The target is a DUF2845 domain-containing protein from Pseudomonadota.

Target sequence: MKKALARTAACLALCAAAGLANAAPQCSGEAVSRAKKLLTFHFGEDDRIRIRPDVKELPPIRNPANKKQQFKVLEVWGSVYKGEYRMRLIYFVSGNDCTLMGQEILEYANL

Starting minibinder: MEIEVKIEKDGDIYIFSFFIKVDGKKYFIEEKIVRRKDEIKFYFSAEMPPPLSEKISEIFDIVTELAYKIYKEKILQ

The predicted pose of the binder on its target:
């Protein structure tokens, strides 16, 4: 049951890659979900929107309004039709809580 | 919820400044849309302690939708 909710096919592909790498970055699930929302706002609703499950952690950034806070930066790629999109989701992490502090989207490819 | 938006144009850059009041708390979100790249960057700045869990996510949904609606209807025509 819970394994079906984790999209078994994606888990199998990710497990094969993860055998060589560490576990997914903290907040990855939140980042994938937010990336889908962001791409939907950007492009419009479309059943062909696909969010890649391989989340990349980038160097953290410092909150310019509070230099004592660092934000986790997660890069997520998505595609729809001919377009490829780089999204960066920015989180303040406190314990197990991931609070969205920023979002970026850039269209890269037009095929 | 109360939302005030100010829009400035600086060449190819459209700057949306969102001033939000929710439950006595203030938030500021700046969004820049660069016409050449169709790029949007959102940065939350607040004096309130995190986490604001679902409230923050809802605020980002609202301002994102509003910015794209304004951009598409009034700027890209």
């Amino acid at each position: 049951m819970k394994k079906a909710l984790a999209r078994t096919a994606a888990c199998l592909a990710l497990c094969a890659a993860a055998g060589l790498a560490n576990a997914a970055p903290q907040c990855s699930g939140e980042a994938v979900s937010r990336a889908k929302k962001l791409l939907t706002f950007h492009f419009g609703e479309d059943d062909r929107i696909r969010i890649r499950p391989d989340v990349k952690e980038l160097p953290p950034i410092r909150n310019p309004a509070n230099k004592k806070q660092q934000f986790k930066v997660l890069e997520v790629w998505g595609s729809v039709y001919k377009g490829e999109y780089r999204m960066r989701l920015i989180y303040f992490v406190s314990g197990n809580d991931c609070t969205l502090m920023g979002q970026e989207i850039l269209e890269y490819a037009n095929l | 919820m109360e939302i005030e938006v100010k829009i400035e144009k600086d060449g190819d850059i459209y700057i949306f400044s969102f001033f939000i009041k929710v439950d006595g708390k203030k938030y500021f979100i700046e969004e820049k849309i660069v016409r050449r790249k169709d790029e949007i960057k959102f940065y939350f700045s607040a004096e309130m302690p995190p986490p604001l869990s679902e409230k923050i996510s809802e605020i980002f949904d609202i301002v994102t939708e509003l910015a794209y609606k304004i951009y598409k209807e009034k700027i890209l025509q």

Every structure and outcome here is computed by a predictive model, not measured in an assay.

Trial 1 takes the starting design as the template, the best binder so far, and makes the edit D61→E. On the binder's helix, D61 forms salt bridges with target R34 and K37. Were the binder to take on this edit, the predicted result would be a large loss of binding. The model no longer places the binder with confidence. Glutamate keeps the charge but is one carbon longer, so these salt bridges probably depend on reach as well as charge.

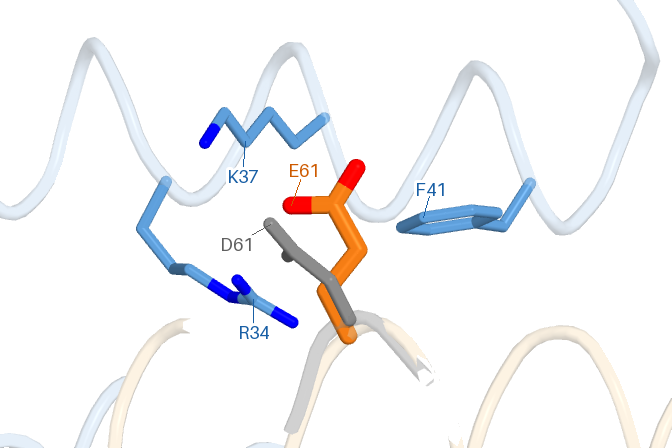
D61→E laid onto the template's pose beside target R34, K37 and F41, with the old side chain gray, the new one orange and target residues blue. These views use one predicted model apiece and draw its polar contacts as dashes; the description keeps to bonds found in a majority of the models.

Trial 2 makes F60→I, next door on the helix. F60 lies against target L100, M101, G102 and Q103. According to the prediction, the edit makes the binder much worse at holding the target. No reliable complex emerges. Isoleucine is also hydrophobic, but its short, branched side chain probably cannot cover this stretch of target strand as a flat ring does.

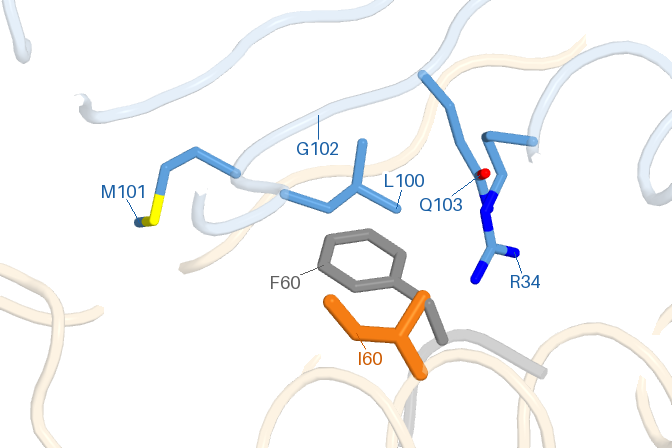
F60→I beside target R34 and L100 through Q103.

Trial 3 combines E39→K, F44→R and F60→L. On the binder's fourth strand, E39 touches target L106 and F44 touches target M101, while F60 covers target L100 through Q103. The way I read the prediction, the set is a large loss for binding. The binder's position becomes uncertain. Removing two rings around target M101 is a plausible cause, though the added positive charge may also matter.

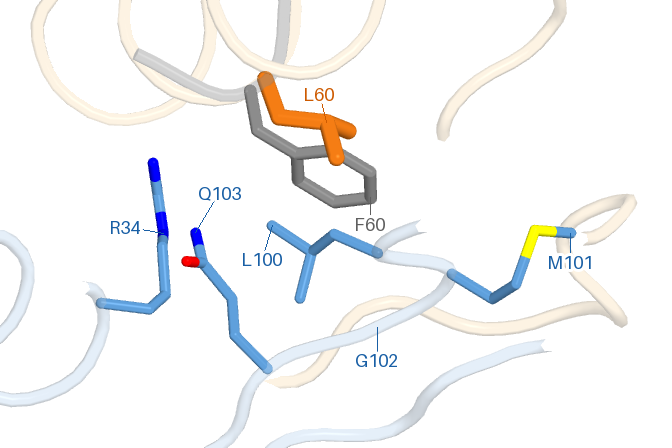
F60→L laid onto the template's pose, with target R34 and L100 through Q103.

Trial 4 makes F42→Y on the fourth strand. F42 pairs its backbone with that of target Q103 and also rests against that residue. Were the binder to adopt tyrosine here, the expected result would be a loss of binding. Y42 keeps both contacts, but binder K72 loses its hydrogen bond to the backbone of target H42. The extra hydroxyl may disturb the fit, although the local contacts do not explain the loss.

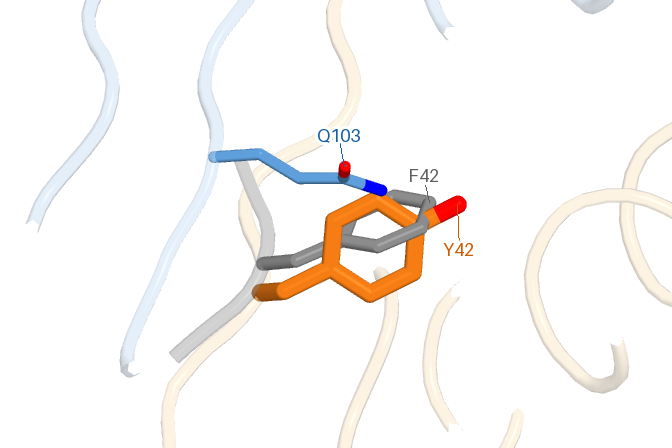
F42→Y beside target Q103.

Trial 5 makes three helix edits, I56→L, D61→S and E65→G. I56 touches target T99, D61 pairs with target R34 and K37, and E65 leans on target F41. According to the prediction, the binder becomes far worse at holding the target. The model finds no dependable arrangement. Serine cannot form salt bridges and glycine tends to destabilize helices, so either could contribute, as could the change of shape at position 56.

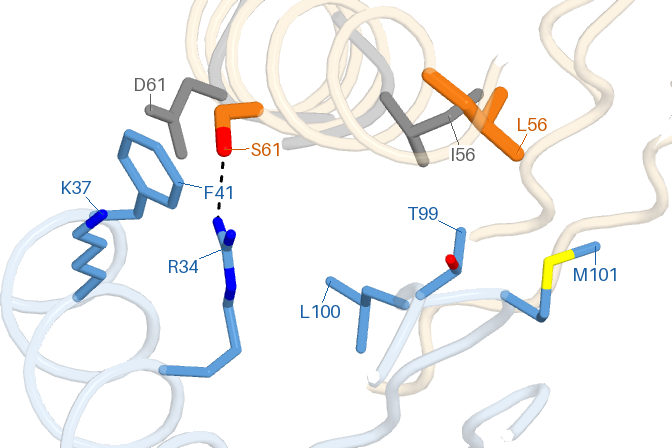
D61→S and I56→L with target R34, K37, F41, T99, L100 and M101.

Trial 6 pairs F42→W with F60→Y. Both phenylalanines touch target Q103, and F60 also covers target L100 through G102. As I see it, the pair is a predicted loss for binding. W42 contacts target L38, Q103 and I105 but lacks the backbone bond to Q103. Y60 touches target L100 and Q103 and hydrogen-bonds to the backbone between them, while binder I40 and P50 gain packing. The new contacts may not repay the broken strand pairing.

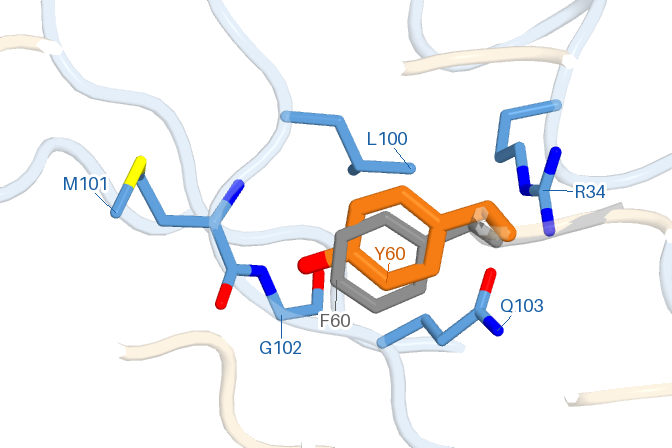
F60→Y beside target R34 and L100 through Q103.

Trial 7 makes F42→E, replacing the ring that rests on target Q103. Were the binder to take on this edit, the modelled result would be a large loss of binding. The complex is too uncertain to read contacts from. A charge may be costly where the paired strands shut out water, and glutamate is also a poorer strand former.

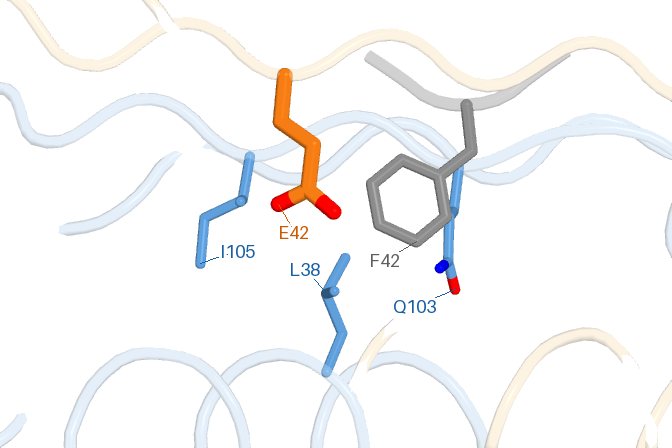
F42→E laid onto the template's pose, with target L38, Q103 and I105.

Trial 8 makes F42→A at the same spot opposite target Q103. According to the prediction, the edit makes the binder better at holding the target. A42 keeps both the backbone bond and the packing with target Q103, and binder S53 now touches target T99. The position seems to work mainly through its backbone, with a small, neutral side chain letting the chains settle together. A42 is carried into the template.

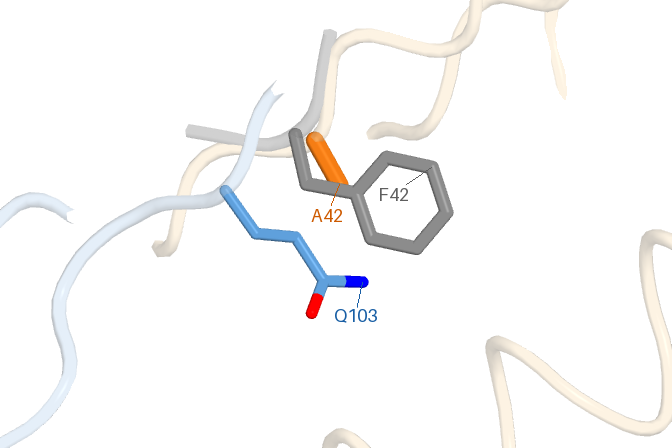
F42→A beside target Q103.

Trial 9 combines F44→Y and F60→L. In this template, F44 both touches target M101 and pairs with its backbone, and F60 still covers target L100 through Q103. To my eye, the pair is a large computed loss for binding. The model cannot settle on a placement. Every variant so far with an aliphatic residue at position 60 fares badly, which casts suspicion on leucine, but tyrosine's share is unknown.

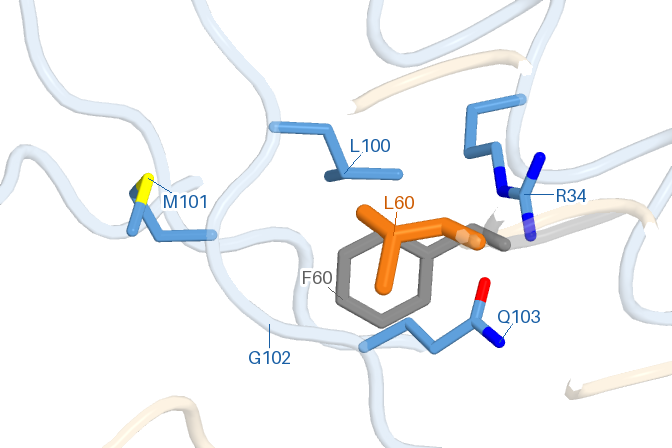
F60→L beside target R34 and L100 through Q103.

Trial 10 makes A46→L, further along the fourth strand, where A46 only grazes target N63 and A65. Were the binder to carry leucine here, the expected result would be a large loss of binding. L46 merely brushes target M101. Extra bulk may hinder the strand's approach, but such faint contacts do not explain so large an effect.

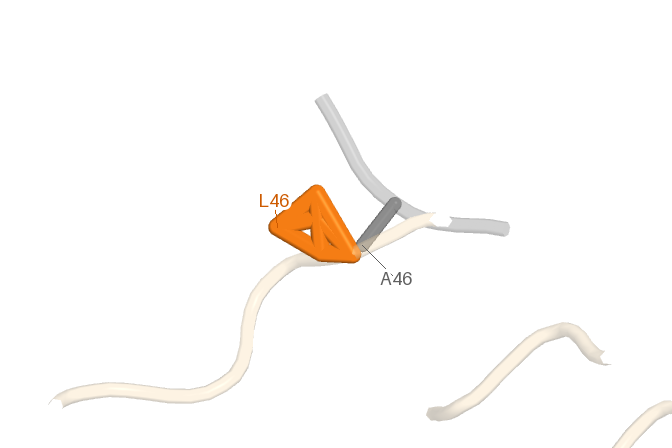
A46→L, with no target residue near enough to be drawn.

Trial 11 pairs F44→A with F60→W. F44 has its backbone bond and packing with target M101, and F60 spans target L100 through Q103. According to the prediction, these edits make the binder better at holding the target, and both join the template. W60 covers the same stretch and adds a hydrogen bond to the backbone of target L100.

The strand pairing also shifts by two residues: binder A42 now pairs with target I105, A44 with target Q103, and A46 with target M101. Binder L52 gains contact with target F92, while S53 leaves target T99. A two-residue shift keeps each side chain on the same face of a strand, and the small A44 may make room for tryptophan, but neither edit can be credited alone.

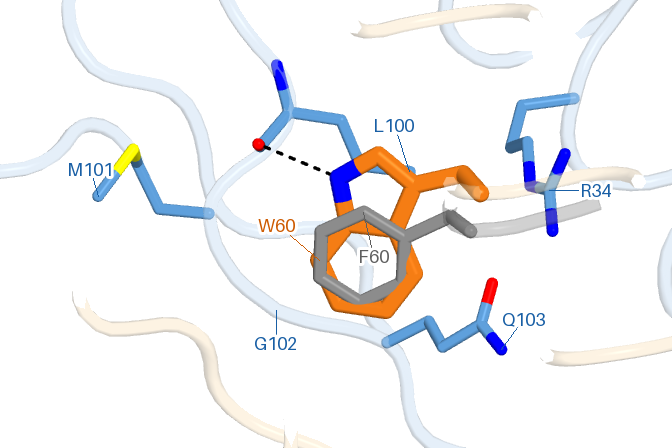
F60→W beside target R34 and L100 through Q103.

Trial 12 makes E39→N, E65→K and K72→R. E39 skims target L106 and E107, E65 leans on target F41, and K72, late in the helix, hydrogen-bonds to the backbone of target F41 and H42. The way I see it, the set is a predicted loss for binding. N39 skims only target E107, and K65 and R72 keep the old contacts. Elsewhere, binder A46 and L52 lose their packing on target M101 and F92, respectively, which may account for the decline.

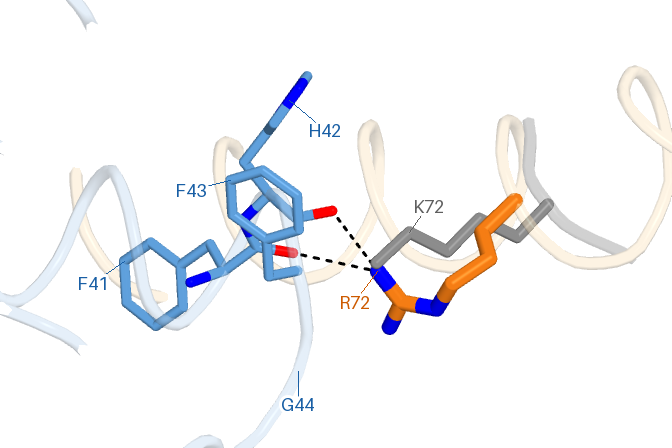
K72→R beside target F41, H42, F43 and G44.

Trial 13 combines E31→V, A42→E and A44→L. E31, on the binder's third strand, grazes target Q103, while A42 and A44 pair with target I105 and Q103. Were the binder to take on all three, the computed result would be a large loss of binding. V31 has no stable contact, and E42 and L44 only brush the target. The backbone bonds at binder positions 42, 44 and 46 all disappear, suggesting that the larger side chains push the strands apart.

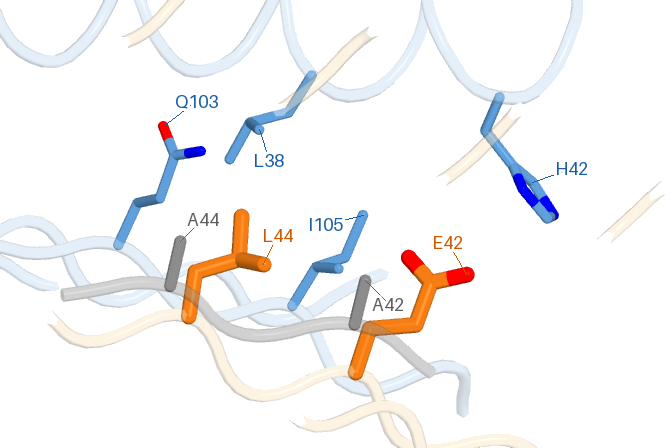
A42→E and A44→L with target L38, H42, Q103 and I105.

Trial 14 makes I40→L on the fourth strand and Y68→H on the helix. I40 touches target H42, and Y68 lies against target F41 and H42, hydrogen-bonding to the latter. According to the prediction, the binder is about as good at holding the target as before, so the template stays. L40 touches target H42, Y85 and I105 and pairs its backbone with target E107. H68 keeps the hydrogen bond but loses the packing, while other helix residues add contacts. The gains and losses may cancel.

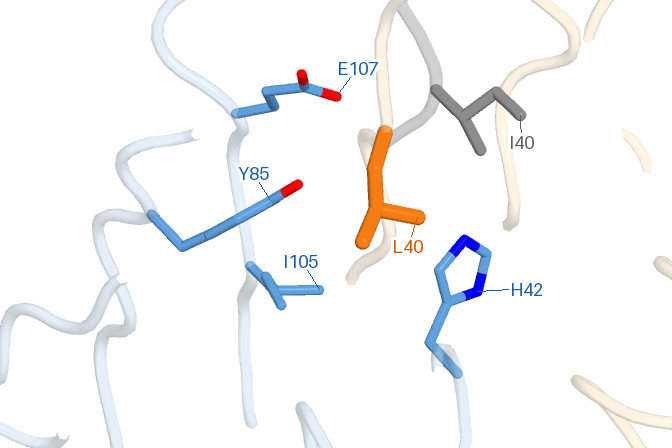
I40→L beside target H42, Y85, I105 and E107.

Trial 15 combines Y43→T, D61→E and Y68→Q. On the fourth strand, Y43 rests on target E104; on the helix, D61 bridges target R34 and K37, and Y68 meets target F41 and H42. As I read the model, the set is a large loss for binding. T43 and Q68 keep their packing, but Q68 lacks the hydrogen bond, and E61 touches target F41 with no salt bridges. Binder A46 also loses packing on target M101. Given trial 1, glutamate is a likely contributor.

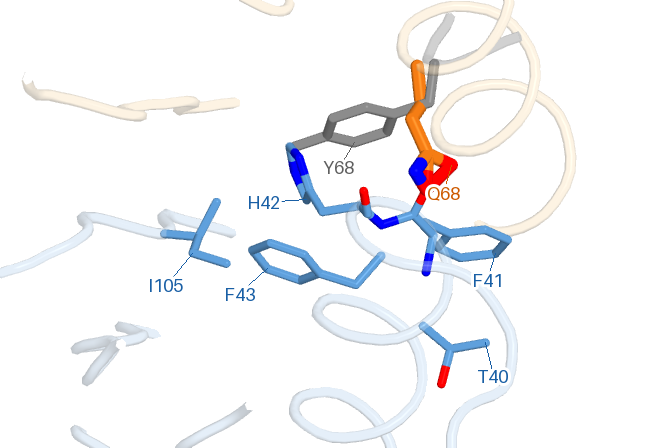
Y68→Q beside target T40, F41, H42, F43 and I105.

Trial 16 pairs R35→E with W60→M. R35, on the third strand, has no consistent target contact, whereas W60 covers target L100 through Q103. Were the binder to adopt both, the predicted result would be a large loss of binding. E35 likewise has no steady partner. M60 retains some packing but loses target G102 and the hydrogen bond to target L100, and binder T64 loses a hydrogen bond to target R34. The missing ring seems the likelier cause, though the charge reversal is not tested separately.

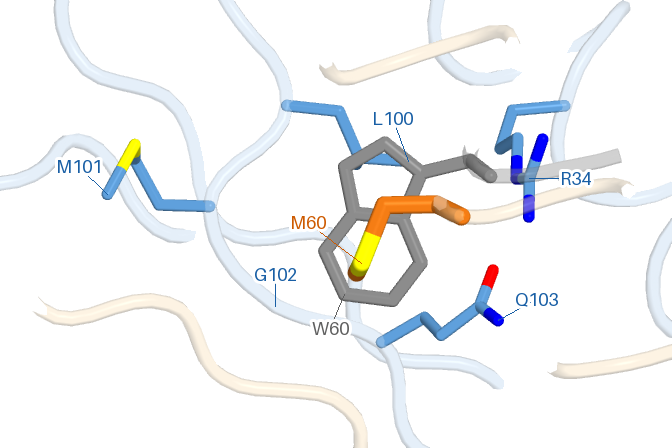
W60→M beside target R34 and L100 through Q103.

Trial 17 makes A42→R, where the binder's backbone pairs with target I105. According to the prediction, the edit makes the binder far worse at holding the target. R42 loses that pairing and only grazes target Q103. Binder E31 gains a hydrogen bond to target Q103, but Y68 loses its bond to target H42. A long, charged side chain probably fits poorly here, consistent with alanine faring best among the residues tried.

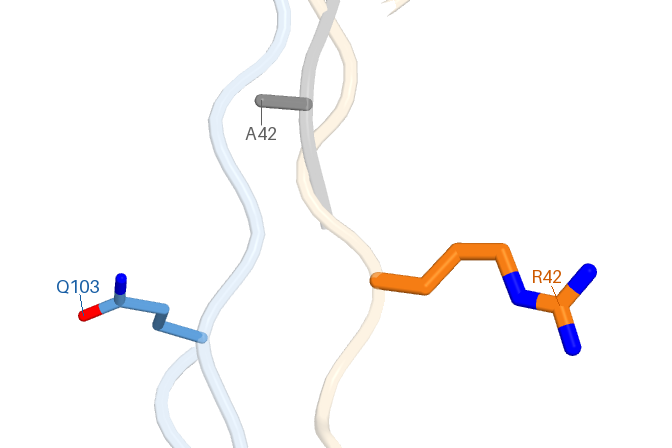
A42→R beside target Q103, with the template laid onto the new pose.

Trial 18 combines E31→F, E39→N and Y43→M. E31 lightly touches target Q103, E39 skims target L106 and E107, and Y43 rests on target E104. The way I see it, the set is a predicted gain for binding, and all three edits enter the template. F31 still only grazes target Q103, N39 now sits against target E107, and M43 keeps the contact with target E104. Removing two negative charges near the target's glutamates may ease repulsion. No single edit is isolated, however, and E39→N also appears in the weaker design of trial 12.

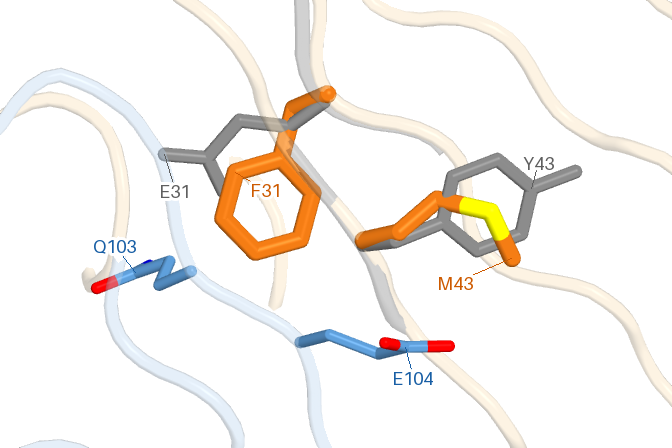
Y43→M and E31→F with target Q103 and E104.

The best design overall carries E31→F, E39→N, F42→A, Y43→M, F44→A and F60→W. It is predicted to bind far better than the start, with a confidently modelled interface.

Final sequence: MEIEVKIEKDGDIYIFSFFIKVDGKKYFIEFKIVRRKDNIKAMASAEMPPPLSEKISEIWDIVTELAYKIYKEKILQ

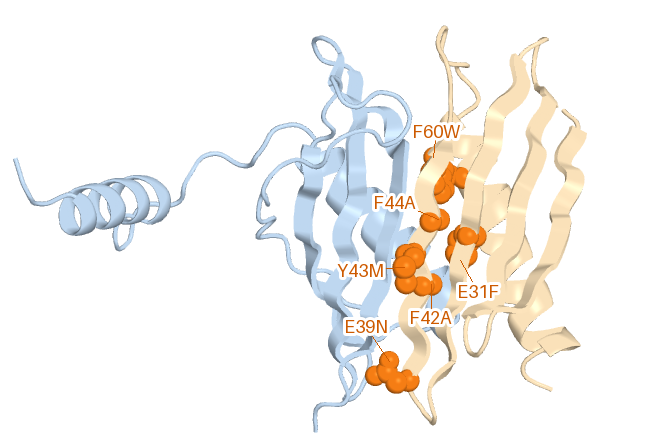
The whole final complex, with the target pale blue, the binder pale orange and the side chains that differ from the start as orange spheres.

The predictions favor a binder that lays a strand alongside the target's and supports it with a helix. On the strand, they favor alanine at binder positions 42, 44 and 46, whose backbones pair with target I105, Q103 and M101. Nearby, the best design has neutral N39 against target E107, M43 against target E104 and hydrophobic I40 against target H42, though these positions are only varied in groups.

On the helix, they favor a broad aromatic ring at position 60, with tryptophan, alongside A44, covering target L100 through Q103. Position 61 does best with aspartate facing target R34 and K37. Binder T64, E65, Y68 and K72 supply packing and hydrogen bonds around target F41 and H42, while hydrophobic L52 and I56 cover the patch at target F92 and T99.

The predictions disfavor an aliphatic residue at binder position 60, a longer acid at 61, and bulk or charge among the pairing alanines, even when a larger side chain brings new contacts.